# Substitutions in a minibinder against the response regulator ArlR

The target was the response regulator ArlR from Acidobacteriota.

Target sequence: MYYQPTPEHPGHILVVDDLPGNLKVLAAELKHQPFRLTLARNAEEALEACHGTPFEGILMDVSLEGMDGIEACRRIRQIPLNARTPLIFISAVRVGVDWVAEGLEAGGIDYLVKPYALSELLAKLRMMVRLSRQDQAALAGERHRALLEVAGGTAHELAQPLAKAQLLLESVLKNSPAGGTHPQMDSLRACLAQTGRVLQQIQNLHTYITKPYAGGRVLDLALSSQIPDAEPGQHPAG

Starting binder sequence: MLSLSGDGNDLDPDDEDNLYLVVKLEDVPTEEAGIRVAKERLGLDDDDEVRVRLLGIIPSSDYAYLNVEIA

The two are predicted to dock like this:
Amino acid sequence: MYYQPTPEHPGHILVVDDLPGNLKVLAAELKHQPFRLTLARNAEEALEACHGTPFEGILMDVSLEGMDGIEACRRIRQIPLNARTPLIFISAVRVGVDWVAEGLEAGGIDYLVKPYALSELLAKLRMMVRLSRQDQAALAGERHRALLEVAGGTAHELAQPLAKAQLLLESVLKNSPAGGTHPQMDSLRACLAQTGRVLQQIQNLHTYITKPYAGGRVLDLALSSQIPDAEPGQHPAG
Amino acid sequence: MLSLSGDGNDLDPDDEDNLYLVVKLEDVPTEEAGIRVAKERLGLDDDDEVRVRLLGIIPSSDYAYLNVEIA
Repeated sequence: MYYQPTPEHPGHILVVDDLPGNLKVLAAELKHQPFRLTLARNAEEALEACHGTPFEGILMDVSLEGMDGIEACRRIRQIPLNARTPLIFISAVRVGVDWVAEGLEAGGIDYLVKPYALSELLAKLRMMVRLSRQDQAALAGERHRALLEVAGGTAHELAQPLAKAQLLLESVLKNSPAGGTHPQMDSLRACLAQTGRVLQQIQNLHTYITKPYAGGRVLDLALSSQIPDAEPGQHPAG
Repeated sequence: MLSLSGDGNDLDPDDEDNLYLVVKLEDVPTEEAGIRVAKERLGLDDDDEVRVRLLGIIPSSDYAYLNVEIA
């Protein structure tokens, strides 16, 4: 995960401003900067974009014609793709204490007052992208851990009936007139043993390592269940 | 959403024009209409050279993204 925007992984920013030329100025200022800009002229366009695209930051003019920017922010927070996207308000006038409180309650994290220095704009844009990417990385890590816990619990529950099946098979083989020598029963024993090894790998998952499978990706049980050796090549994983 | 990487040759990371407008599909039925919309939204002169490409139809919406390249 690249927390900072780069030319190869630019920060995706939604800019909402209805005044002629403001978007042109902003686009010119951010030319050659590692950002991809999506421009909306009003709250309706912003809301439609937020339903379709997860942005990494939102610059919202407070004074939009029609629905104001604070109300637009409240609506955006109800859209799953962008409910947590960092949002900064842009204002031509320094706002009073009540407006700052209302903006924060609506879900905004900061204000940018015009006229602003380019360096201030860039710092706030980089902050939004970093916060968004850090948040997404944390959510992915939490999801991975939950999946490993479910897999381990499921494997634990399956180990009991598997052990019972193995004991029943050995009992059948012991009571056989052929003394337990039967090619099909040997094959069944091997299948049950292999099943047991797979369940043991699931129970011992330590990391989230994947491999290609059927056009997607699946967990690599062998690599995800390995415990790193202190001395390579002398102690086989077991 | 349609990705910009669907045709990587059209979107060079070093390209100076990495801009997208949210547009209604009915307002941009042709390339000529898209150029007029882009010039109006960005306050460009009639003689400015602009190329446009319709990208990323927003699902279940009358809106899409219009990529704008200013020469």

All structures and outcomes described here were predicted by computation, and none was measured experimentally.

## 1. R41D

The binder's helical R41 formed a salt bridge with target E45 and lay against target R41, despite their like charges. Under R41D, predicted binding was far worse, with no reliable placement of the binder. Aspartate probably turned the attraction to E45 into repulsion.

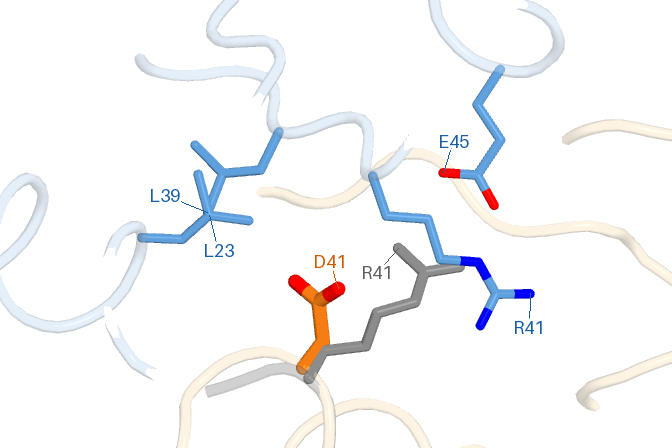
R41D overlaid on the earlier pose, with the old side chain gray, the new one orange and target L23, L39, R41 and E45 blue. Each close-up shows one of several predicted models, with close polar atoms joined by dashes; some don't hold up in repeat predictions, and the text doesn't count them.

## 2. I58V+Y63L

Binder loop residue I58 touched target E48, while Y63, on the third strand, rested against target E44, E45 and E48 and hydrogen-bonded to E44. Together, the substitutions greatly weakened the modelled interaction. No dependable complex emerged, and although losing the tyrosine may have mattered, neither change was tested alone.

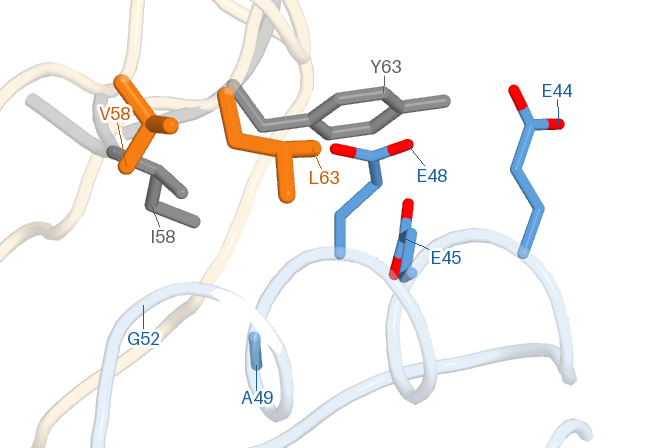
I58V+Y63L overlaid on the earlier pose near target E44, E45 and E48.

## 3. Y63R

This variant replaced only the binder tyrosine facing those three glutamates. Predicted affinity went sharply down, and the binding geometry became uncertain. A positive charge might have complemented this acidic helix, but apparently could not replace the packing of an aromatic ring.

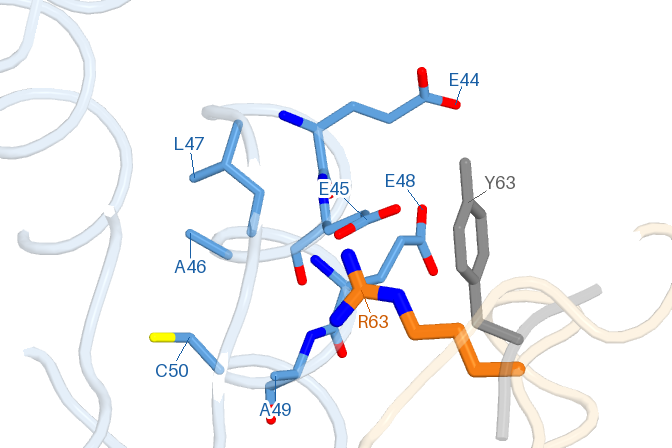
Y63R overlaid on the earlier pose beside target E44, E45, E48 and A49.

## 4. S61A

In a binder loop, S61 hydrogen-bonded to target E48. For predicted binding, S61A was very harmful, leaving no convincing pose. Alanine lacks the hydroxyl, which may have supported either that contact or the shape of the loop.

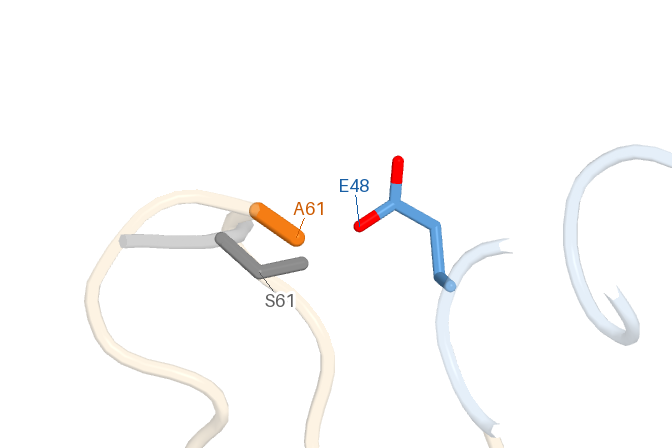
S61A overlaid on the earlier pose beside target E48.

## 5. M1F

The binder's N-terminal M1 had no consistent contact with the target. With M1F introduced, computed affinity held roughly steady. Phenylalanine found no partner either, presumably being too far from the interface, and the starting sequence remained the working design.

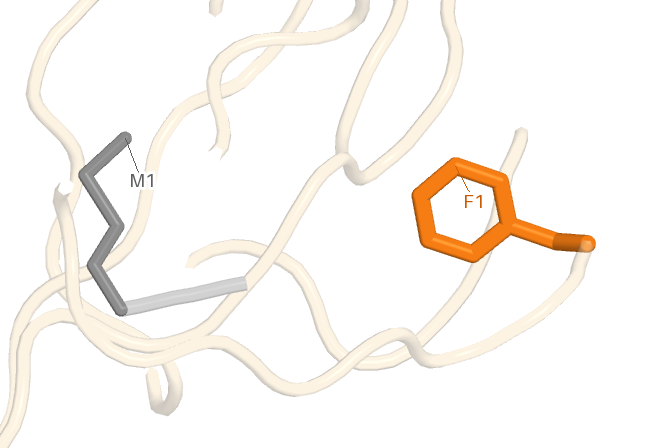
M1F with the old binder overlaid on the new pose and no target residue near enough to draw.

## 6. L21M

L21, on the binder's first strand, lay against target L39. After L21M, the complex was predicted to form more readily, and this variant became the working design. Methionine kept the L39 contact, while binder V22 lost its contact with target A40. The flexible, unbranched chain may have fitted the hydrophobic leucine better, although the contacts alone did not explain the gain.

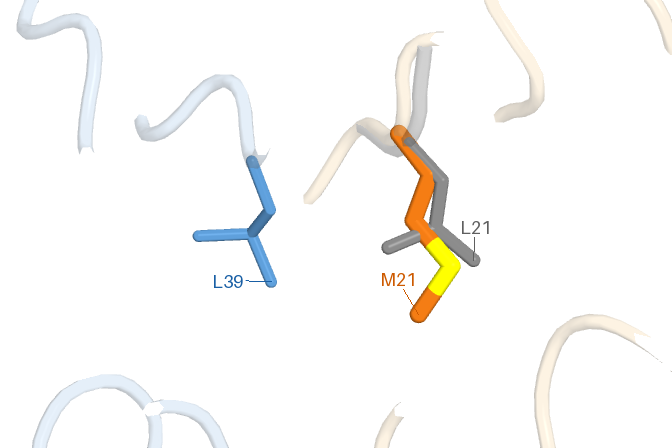
L21M beside target L39.

## 7. L4Q

Binder L4 occupied a loop with no lasting target contact. Under L4Q, predicted binding was essentially unaffected, and the substitution was not kept. Glutamine likewise stayed clear of the target. Elsewhere, binder Y65 regained a hydrogen bond to the backbone of target A49, without evident benefit.

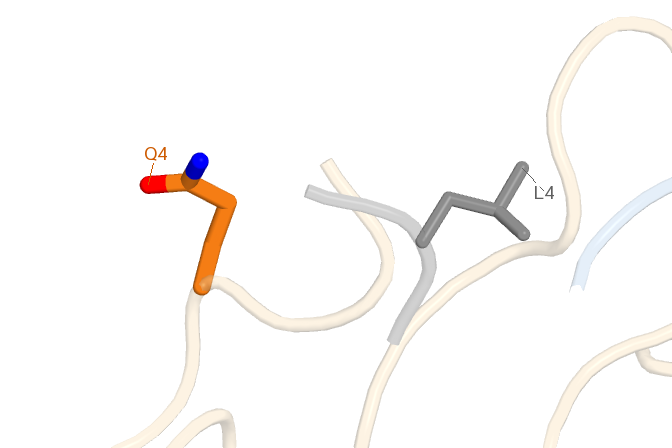
L4Q with the old binder overlaid on the new pose and no target residue within drawing range.

## 8. M21K+I58R

Binder M21 touched target L39, and binder I58 touched target E48. The paired substitutions severely weakened the predicted interaction, and no trustworthy arrangement was found. Lysine's charge was plausibly unwelcome against L39, but its effect could not be separated from that of the arginine.

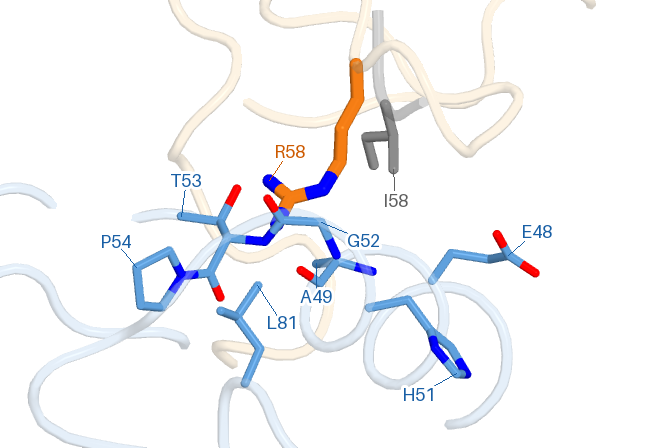
I58R, from M21K+I58R, overlaid on the earlier pose near target E48, H51 and G52.

## 9. L19V+V22L

On the binder's first strand, L19 contacted target A27, L37 and L39, while V22 touched target E45 and shared a backbone hydrogen bond with L39. Expected affinity was down steeply for L19V+V22L, with no well-defined complex. Both residues stayed hydrophobic, suggesting that size or shape mattered at one or both sites.

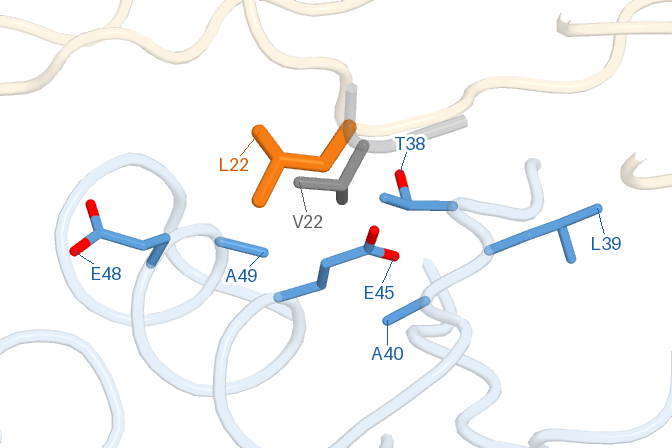
V22L, from L19V+V22L, near target T38, L39, E45 and A49.

## 10. V22K

Here binder V22, next to target L39 and E45, was changed alone. V22K was highly detrimental to modelled binding, and the binder could not be placed reliably. Despite the nearby glutamates, the site seemed to prefer compact valine, whose β-branching suits a strand.

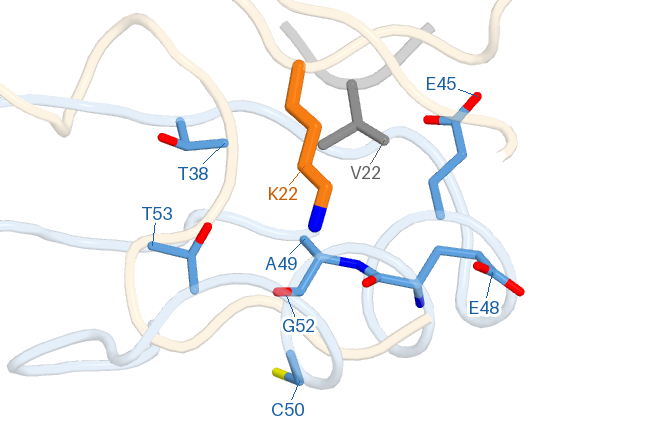
V22K overlaid on the earlier pose near target T38, E45, E48 and A49.

## 11. L19K+L44F

Binder L19 sat among target A27, L37 and L39, and binder loop residue L44 leaned on target K24. With L19K+L44F introduced, predicted affinity fell sharply, leaving the new contacts unresolved. Placing a charge in a hydrophobic patch was a likely cost, though the bulkier phenylalanine may also have contributed.

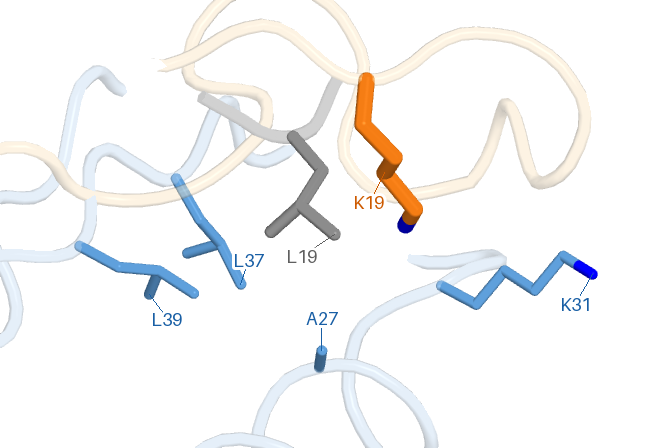
L19K, from L19K+L44F, overlaid on the earlier pose near target A27, K31, L37 and L39.

## 12. S61T

This substitution added a methyl group to the binder serine that hydrogen-bonded to target E48. After S61T, the complex was expected to form far less readily, and its geometry was unsettled. Since threonine and alanine both fared badly, a hydroxyl was evidently not sufficient, and this loop may have depended on serine's particular size and conformation.

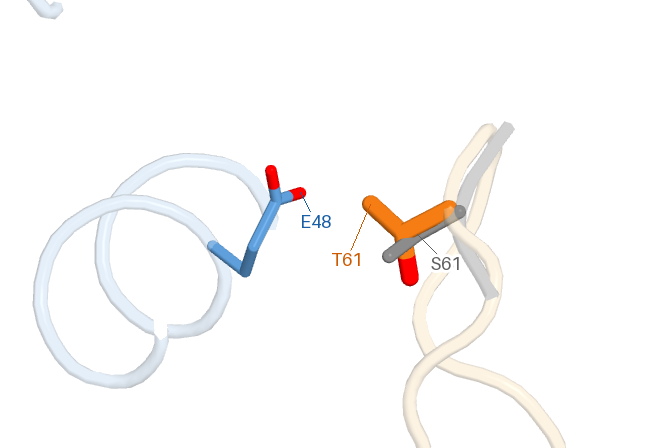
S61T beside target E48.

## 13. L42I+Y63L

The binder's helical L42 met target L23, while binder Y63 covered target E44, E45 and E48. Under L42I+Y63L, computed binding was much worse, with no credible pose. Its presence in two poor variants made Y63L a suspect, but β-branched isoleucine could also have disturbed the helix.

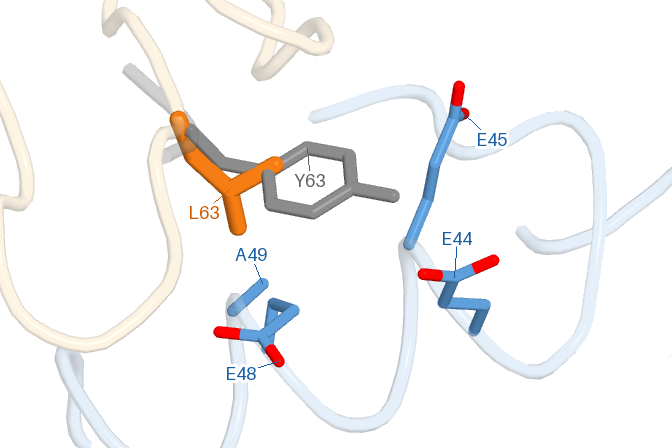
Y63L, from L42I+Y63L, overlaid on the earlier pose near target E44, E45 and E48.

## 14. N18Y

Just before the binder's first strand, N18 touched target R36 and shared a backbone hydrogen bond with L37. N18Y strengthened the predicted interaction and joined L21M in the working design. Tyrosine preserved the backbone pairing, lay against target A27 and K31, and hydrogen-bonded to the A27 backbone. The backbone of binder D17 also gained a hydrogen bond to R36. The ring and its hydroxyl probably helped by reaching a target helix that asparagine had left untouched.

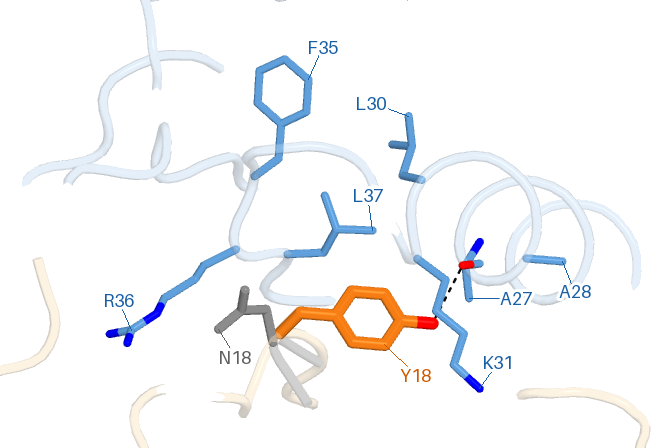
N18Y among target A27, K31, R36 and L37.

## 15. G43A+I58G

Following the binder's helix, G43 only grazed target P20 and K24, while I58, in another loop, rested on target E48. Predicted affinity went up with G43A+I58G, and both entered the working design.

A43 pressed against P20, and its backbone hydrogen-bonded to K24. G58 scarcely reached E48, but binder V22 and P59 now contacted that glutamate, and P59 also met target H51. Binder S61 lost its hydrogen bond to E48 and Y63 lost its contacts with E44, so these were dispensable in this arrangement. Alanine may have filled a small gap while glycine let its loop settle closer, but neither could be credited alone.

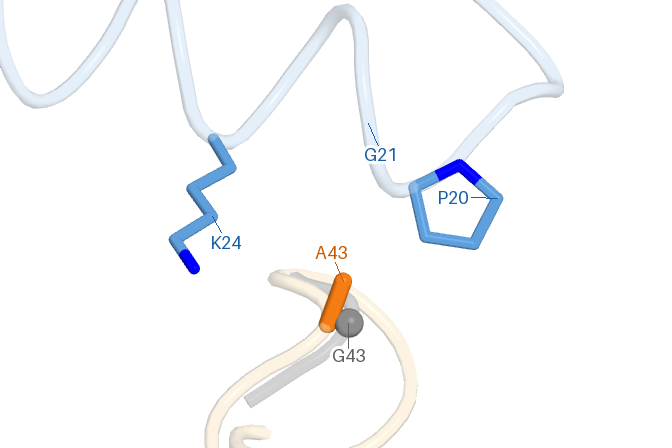
G43A, from G43A+I58G, beside target P20, G21 and K24.

## 16. V22M

Binder V22 now touched target E45, E48 and A49, besides pairing with the L39 backbone. V22M was harmful to predicted binding and was not retained. Methionine kept all the same partners, so the contacts did not explain the loss. As with lysine, and possibly leucine, a longer chain may have suited this strand position less well than valine.

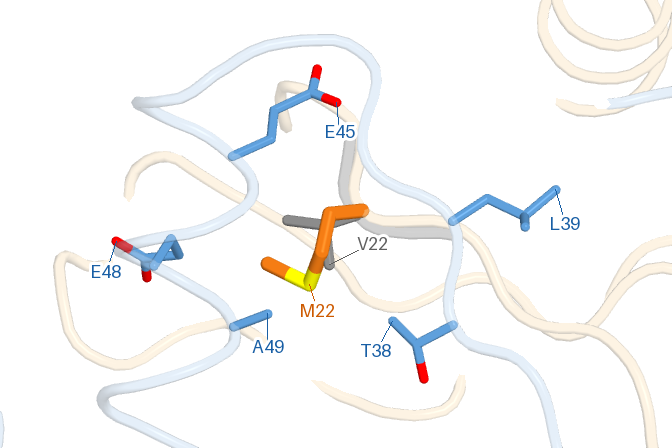
V22M near target L39, E45, E48 and A49.

## The final design and the target's preferences

The best design carried N18Y+L21M+G43A+I58G and was predicted, in a confidently modelled complex, to bind far better than the starting sequence.

Final binder sequence: MLSLSGDGNDLDPDDEDYLYMVVKLEDVPTEEAGIRVAKERLALDDDDEVRVRLLGIGPSSDYAYLNVEIA

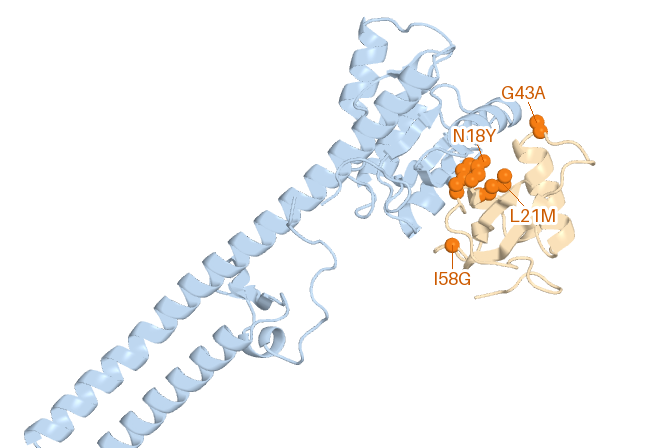
The final complex, with the target pale blue, the binder pale orange and the substituted side chains as orange spheres.

The predictions favored a binder whose backbone at positions 18, 20 and 22 paired with the target strand at L37 and L39. Along this segment, they preferred tyrosine at 18 to reach target A27 and K31, methionine at 21 against L39, and compact valine at 22. Binder L19 supplied hydrophobic packing, and Y20 lay over target R36, L37 and T38.

On one flank, binder L42 and the small A43 met target L23, P20 and K24. Against the target's acidic helix, the favored arrangement kept arginine at 41 for its salt bridge to E45 and tyrosine at 63 over E45 and E48. With glycine at 58, binder P59 and S60 also engaged E48.

The predictions argued against aspartate at 41, longer side chains at 22, and the tested replacements of S61 and Y63. Lysine at 19 or 21 also looked unfavorable, although each was tested only in a pair. Adding positive charge near the target's glutamates never helped; the predicted gains came with uncharged residues that appeared to improve local fit.